The starting design is a 68-residue minibinder with three helices, and modelling finds no reliable way to seat it on its target, a bacterial heme-binding protein.

Target sequence: MKMQLKSFLSTAAAVFIGLTLVSGAQADGHIKNKRVLTLDLAKKIADGCEAHYAKQTDWRPLNIAVVDDGGNLKVFRRMDNSFLMSIDIALLKANTAAGLPFPTRMVGELAFGKDGQPGLVPGIADIPGVAAFPGGLPIMTSDGQHIGAIGVSGATGDQDEECAQAGIDAVKDML

Starting design: NDDSDLTVNEHPGRMVDKSWDLAKDLLGADTEEEAEEVVDAFIEKHPHAPPALLENFLRGMLFLVAQA

Predicted complex (target, then binder):
């Protein structure tokens, strides 16, 4: 590579942020209003994942964590007989999906690869507190504002992610 | 209607697939100008993506790829 990746990426990020700031920063500029996840909505999201789980066969019991955009826990549901370690894993998936914000599947594929190809950014798997496998999804309003995340653990990563998506789908018209 | 466009909350696989392709293009850029062209092309490919989603996605992707 003829140019250091950090150097040009920092410049590209500054250009992109500058364009956004010009279009959006003309209000007061110092303090922003934002939409925030309520407990009521977080409970509905968790209920949606549970309702989806109830329709499945052969799924292991889950832990479901819903956090706000700051990673603050709003709702935690532990199903009976869930694996003890999946408690912390559900929280890790929720916090990772809130903090980037990206699906934790995306983090896993960038770190470890896909379809026989090696990971493009393996260093992200070494960041403390990052879950690099499926089951965490960001929660966004219909206009794309990030308001929180859901993390699910206990079944397979695909099943965990499917439940997380069902939770978001259940409240889609409120977002 | 472009079903491949970047959308919110409806299809995590689209965000995941878009991230892989964008990361490959960004890592493959040899100059700052090429990296800016990659970002501009991505924006042009997603004319229906909500602006806040597109901003967050690009900012996060640039941050993650810089960790390579």
């Amino acid at each position: 590579m003829k140019m250091q990746l950090k150097s040009f990426l920092s410049t590209a990020a500054a250009v992109f942020i500058g364009l956004t700031l010009v279009s959006g920063a003309q209000a007061d500029g110092h303090i922003k209003n934002k939409r925030v996840l309520t407990l009521d909505l977080a409970k509905k999201i968790a209920d949606g994942c549970e309702a989806h789980y109830a329709k499945q066969t052969d799924w292991r019991p889950l832990n479901i964590a819903v956090v706000d955009d700051g990673g603050n826990l709003k709702v935690f549901r532990r199903m009976d007989n869930s694996f003890l370690m999946s408690i912390d894993i559900a929280l890790l998936k929720a916090n990772t999906a809130a903090g980037l914000p990206f699906p934790t599947r995306m983090v896993g594929e960038l770190a470890f690869g896909k379809d026989g190809q090696p990971g493009l950014v393996p260093g992200i798997a070494d960041i403390p507190g990052v879950a690099a496998f499926p089951g965490g999804l960001p929660i966004m309003t219909s206009d794309g504002q990030h308001i929180g995340a859901i993390g699910v653990s206990g079944a397979t990563g695909d099943q965990d992610e499917e439940c997380a998506q069902a939770g978001i789908d259940a409240v889609k018209d409120m977002l | 209607n472009d079903d491949s466009d970047l959308t919110v909350n409806e299809h995590p696989g689209r965000m995941v697939d878009k991230s892989w392709d964008l990361a490959k293009d960004l890592l493959g850029a040899d100059t700052e100008e090429e990296a800016e062209e990659v970002v501009d092309a991505f924006i042009e490919k997603h004319p229906h993506a909500p602006p806040a989603l597109l901003e967050n996605f690009l900012r996060g992707m640039l941050f993650l790829v810089a960790q390579a």

All structures and shifts in binding described here are computed predictions, with no measurement to confirm them.

## Step 1: A29L+F57S+M61I

Binder A29 lies in a loop, and F57 and M61 in helix 3, all without assignable contacts. Once this variant is adopted, the binder is predicted to hold the target more loosely. It still has no settled placement, so contacts cannot explain the decline. The starting design remains the current lead.

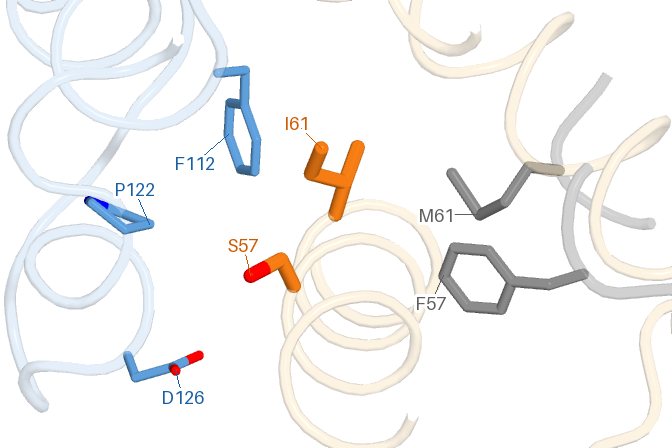
F57S+M61I near target F112, P122 and D126, with the old binder laid onto the new pose, old side chains gray, new ones orange and target residues blue. Dashes in these pictures mark polar contacts in a single prediction; some don't hold up in repeat predictions, and the text doesn't count them.

## Step 2: P12L+V16A+G60T

Binder P12 and V16 belong to helix 1 and G60 to helix 3, again with no defined partners. With these changes, predicted binding improves, and the variant becomes the current lead.

A defined pose emerges: L12 rests on target P103 and P138, A16 on target P103 and M106, and T60 on target L100 and F102. Replacing proline and glycine may steady the helices while supplying side chains for this nonpolar patch, though no single change can be credited.

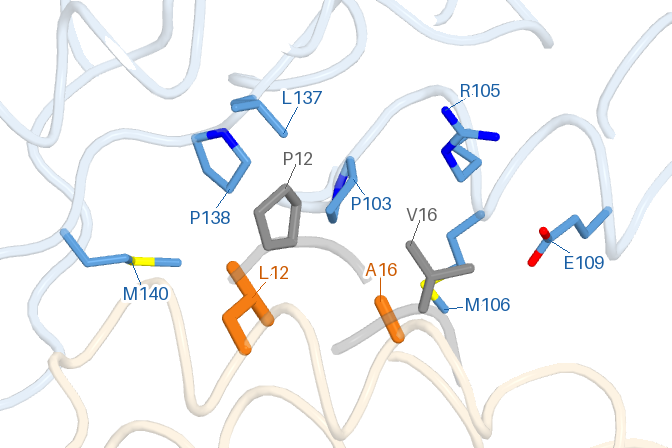
V16A+P12L beside target P103, M106, P138 and M140.

## Step 3: D30N

Here the change falls on binder loop residue D30, which has no lasting target contact. Modelled binding is essentially unaffected, and D30 stays. N30 meets target M1 and binder V8 reaches target T141, apparently to little benefit.

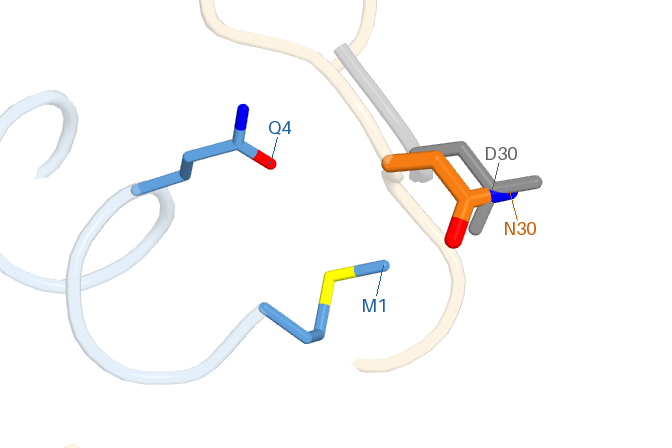
D30N near target M1 and Q4.

## Step 4: N9F

N9, in binder helix 1, grazes target P138, Q165 and I168. With the current lead as the baseline, N9F lowers predicted affinity and is dropped. The binder no longer docks convincingly, which suggests that this partly polar spot accommodates a small amide better than a bulky ring.

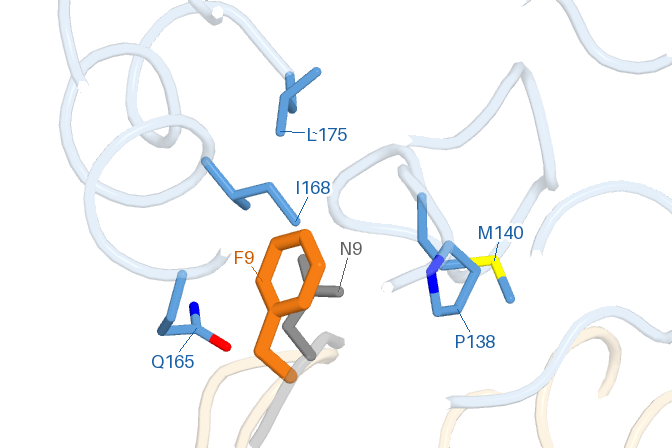
N9F among target P138, M140, Q165 and I168.

## Step 5: D30S+I43Y+A66L

Binder D30 in the loop and I43 in helix 2 have no consistent partners, while A66 in helix 3 brushes target L9. If tested, this combination should come out about level with the current lead, so it is set aside.

S30 stays free, Y43 meets target F16, and L66 lies against target L5, K6 and L9. Binder V8 gains target G144, and N9 packs against target M140 and hydrogen-bonds to its backbone. However, binder M61 and L64 both lose target F102, so gains and losses may cancel.

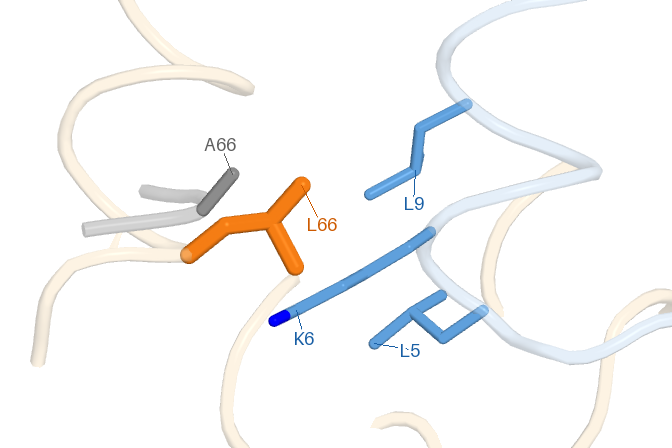
A66L beside target L5, K6 and L9.

## Step 6: A16F+I43F+T60V

Binder A16 sits against target P103 and M106, T60 sits against target L100 and F102, and I43 is unengaged. With this variant in place, the binder is predicted to bind far more loosely, and the changes are discarded.

No dependable pose remains. Phenylalanine may overcrowd the space alanine fits, and valine removes the hydroxyl at position 60, but the effects of the changes cannot be separated.

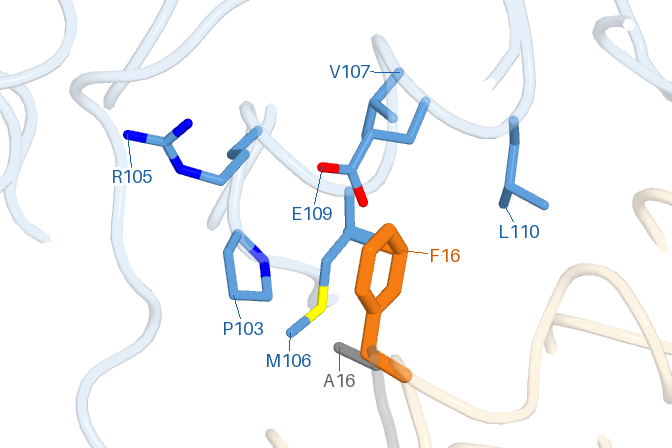
A16F near target P103, M106, E109 and L110.

## Step 7: D40I

D40, in binder helix 2, makes no sustained contact. With D40I, computed binding holds steady, and the current lead stands. I40 also finds no partner, which probably explains the indifference. Elsewhere, binder V8 gains target T141 while L62 loses target L9.

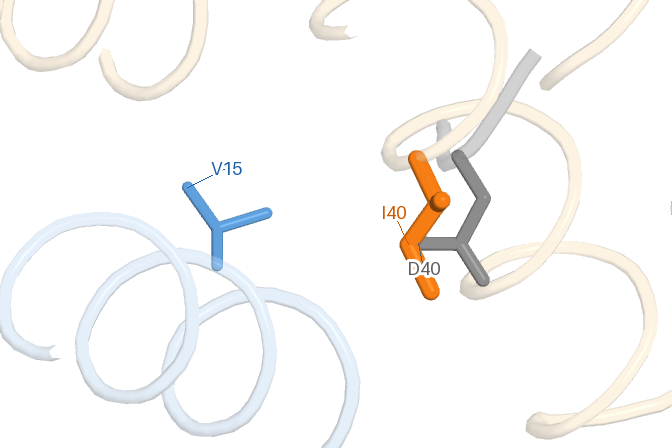
D40I with target V15.

## Step 8: H46F

Here binder H46, a loop residue off the interface, is replaced. Predicted binding is about the same, and histidine is kept. F46 does not engage the target either. Binder N9 gains packing and a backbone hydrogen bond with target M140, perhaps offset by binder E10 approaching the similarly negative target D169.

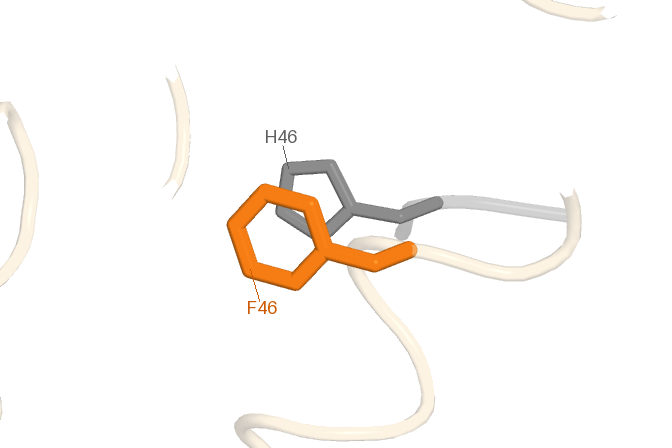
H46F, with no target residue close enough to draw.

## Step 9: W20L+L54V

W20, in binder helix 1, leans on target Q117 and L120 and hydrogen-bonds to the backbone of target P118. L54, in helix 3, has no regular partner. Relative to the current lead, the pair keeps predicted affinity near baseline and is not carried forward.

L20 gives up the hydrogen bond but contacts target L110, G113, Q117 and L120, and binder L27 also reaches target L120. V54 remains free. The added nonpolar packing plausibly compensates for the lost bond.

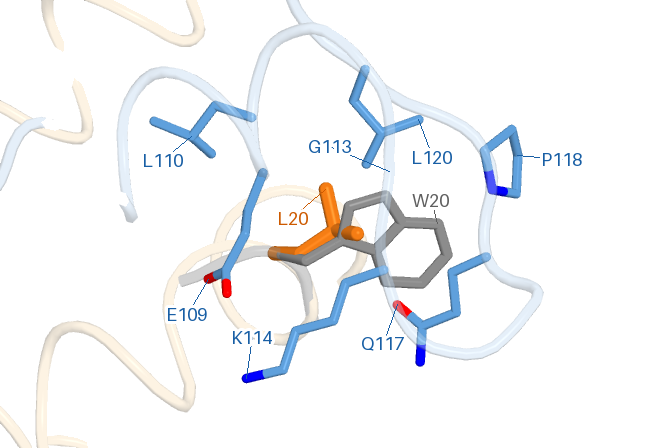
W20L among target L110, G113, Q117, P118 and L120.

## Step 10: L64V

L64, late in binder helix 3, touches target F102 and I124. L64V is expected to come out ahead, and it joins the current lead. V64 keeps target I124 and exchanges F102 for V121. Because this change comes alone, the gain belongs to it; the shorter branched side chain probably fits this hydrophobic spot more neatly.

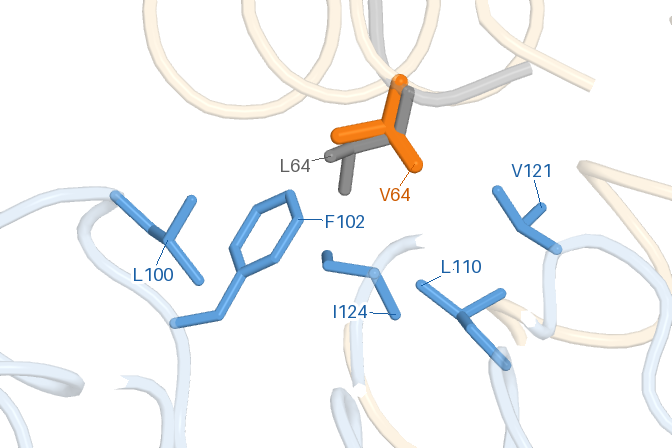
L64V beside target F102, V121 and I124.

## Step 11: A68Y

A68, the binder's last residue, rests on target V121. With tyrosine there, the binder is predicted to bind much as before, so alanine stays. Y68 contacts target V121 and P122 and hydrogen-bonds to the backbones of target V121 and G123. The cost of ordering a chain end and displacing water may absorb the benefit.

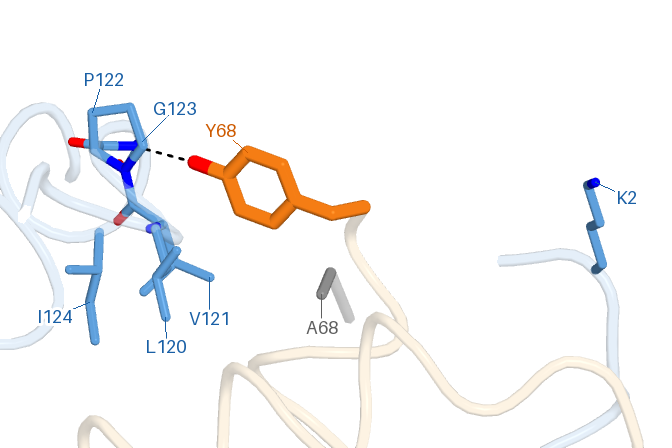
A68Y beside target V121, P122 and G123.

## Step 12: W20M+N56T

Binder W20 now lies against target K114 and Q117 as well as L120, still bonded to the P118 backbone. N56, in binder helix 3, has no stable contact. With W20M+N56T, modelled binding improves, and both enter the current lead.

M20 lies along target E109, L110, G113 and L120, and T56 reaches target P101, while binder A68 loses target V121. Flexible methionine may follow this surface well. However, leucine makes similar contacts in step 9 without a gain, so T56 could matter as much or more.

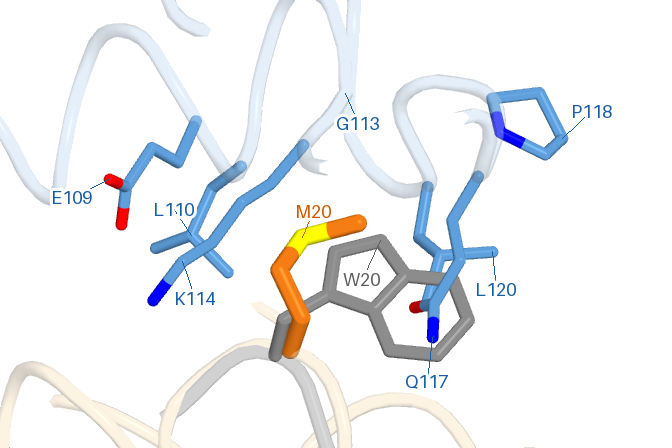
W20M among target E109, L110, G113 and L120.

## Step 13: K24R

Here K24, in binder helix 1 and just skimming target L120, is examined. Computed binding is effectively unchanged, and lysine is retained. R24 hydrogen-bonds to target Q117, and binder A68 regains target V121. The new bond probably adds little because it competes with water.

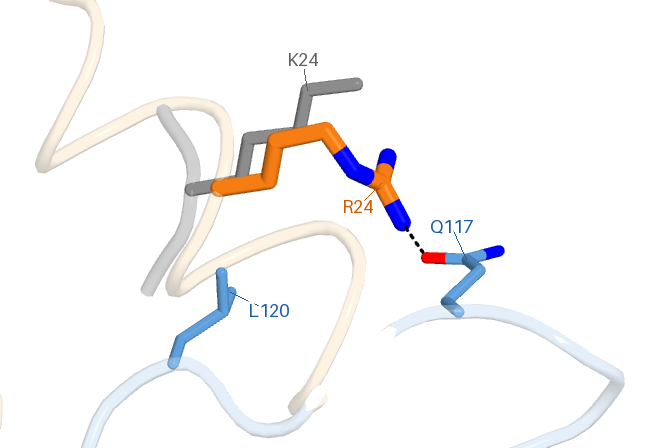
K24R with target Q117 and L120.

## Step 14: E37R

E37, in binder helix 2, has no persistent target partner. Against the current lead, E37R leaves predicted affinity at about baseline and is not kept. R37 is equally unengaged, so the charge reversal is presumably too remote to matter.

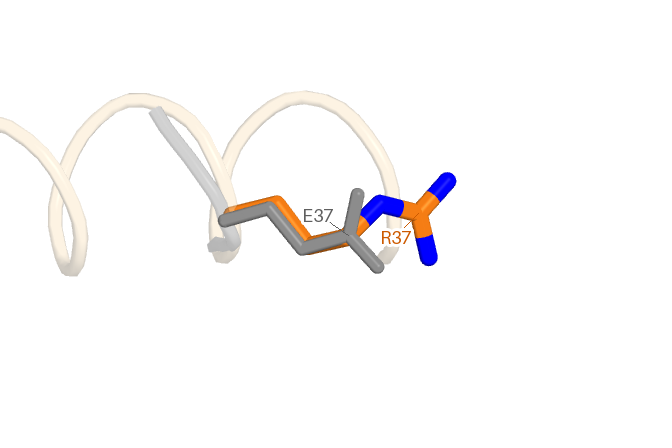
E37R, with no target residue near enough to show.

## Step 15: A16L+D17E+A66F

In binder helix 1, A16 contacts target M106, and D17 makes a backbone hydrogen bond with target K114. Binder A66 lightly touches target L5 and L9. If tested, this variant should fall far behind the current lead, which stays in place.

L16 contacts target P103 and M106, but E17 and F66 have no lasting partners. Binder V8 loses target M140 and T141, and N9 loses target I168, although A68 gains target I124. Extra bulk at position 16 may lever helix 1 away, consistent with step 6, but neither step isolates it.

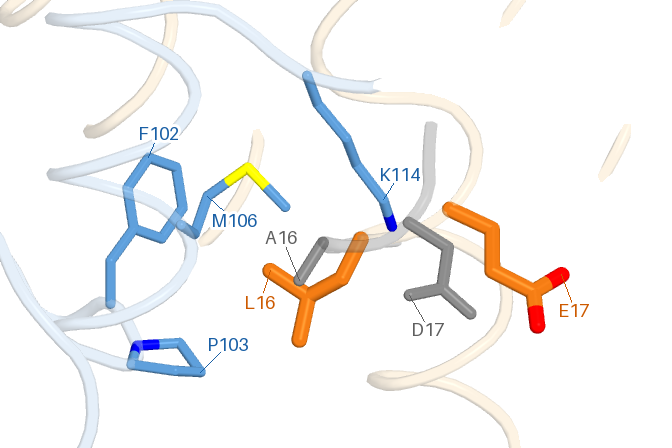
A16L+D17E near target F102, P103, M106 and K114.

## Step 16: S19G+E55D+L62R

S19, in binder helix 1, contacts target M106. In helix 3, E55 lies against target F16 and T20, and L62 against target L9 and A12. Once this variant is adopted, the binder is predicted to bind more tightly, and it becomes the current lead.

G19 only grazes target M106 and L110, while D55 and R62 disengage. Binder A35 and L58 lose target F8 and F16 respectively, and binder M61 gains target M106. Glycine may leave room for closer packing around that target methionine, and contacts with the target's N-terminal stretch appear dispensable. Individual contributions remain unresolved.

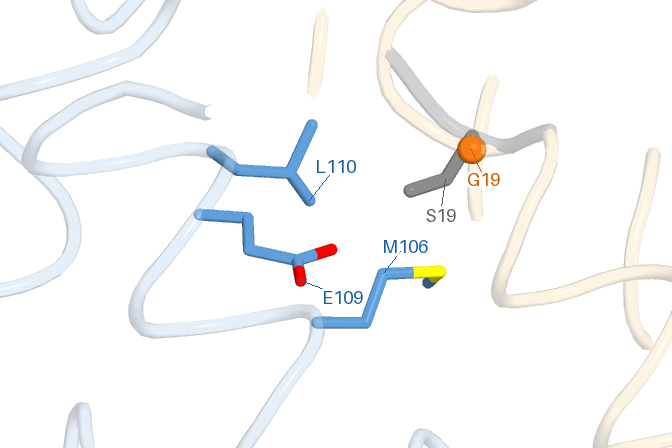
S19G beside target M106, E109 and L110.

## Step 17: N9R+L53Q

Binder N9 rests on target I168, and L53, in helix 3, on target M140. With N9R+L53Q, predicted binding weakens sharply, and neither is kept. The model can no longer place the binder reliably. Arginine may be too large at position 9, as phenylalanine seems to be, and glutamine may spoil a hydrophobic contact. Either or both could be responsible.

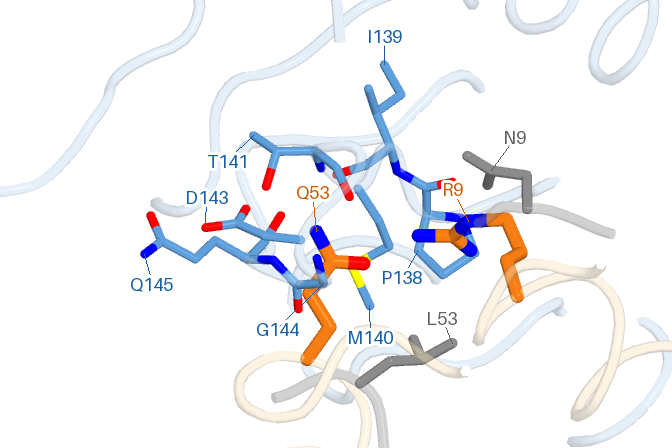
N9R+L53Q laid onto the earlier design's pose, near target P138, M140, D143 and G144.

## The best design and what the target wants

The best design overall comes from step 16. It carries P12L+V16A+S19G+W20M+E55D+N56T+G60T+L62R+L64V, has a confidently modelled interface, and is predicted to bind far better than the start.

Final design: NDDSDLTVNEHLGRMADKGMDLAKDLLGADTEEEAEEVVDAFIEKHPHAPPALLDTFLRTMRFVVAQA

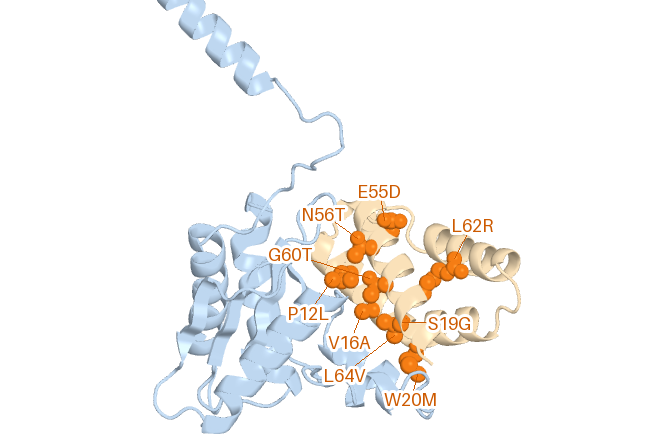
The final complex, with the target pale blue, the binder pale orange and side chains that differ from the start as orange spheres.

The predictions favor a largely hydrophobic face built from binder helices 1 and 3. On helix 1, V8 meets target M140, T141 and S142, L12 covers target P103 and P138, and a small A16 fits against target P103 and M106. Position 20 suits a flexible nonpolar side chain reaching target L110 and L120, with L27 also meeting the latter. Compact polar residues complete this side: N9 at target I168 and D17 at target K114.

On helix 3, the favored side chains are hydrophobic L53 at target M140, F57 and M61 over target F102 and M106, and valine rather than leucine at position 64, against target V121 and I124. Threonines serve along the target loop, with T56 on target P101 and T60 hydrogen-bonding to the backbone of target L100.

The predictions argue against bulk at binder position 9. Less certainly, because the changes come in groups, they also discourage enlarging position 16 or making positions 53 and 57 polar. Changes to helix 2 and the loops, extra peripheral hydrogen bonds, and added contacts with the target's N-terminal stretch bring no predicted gain.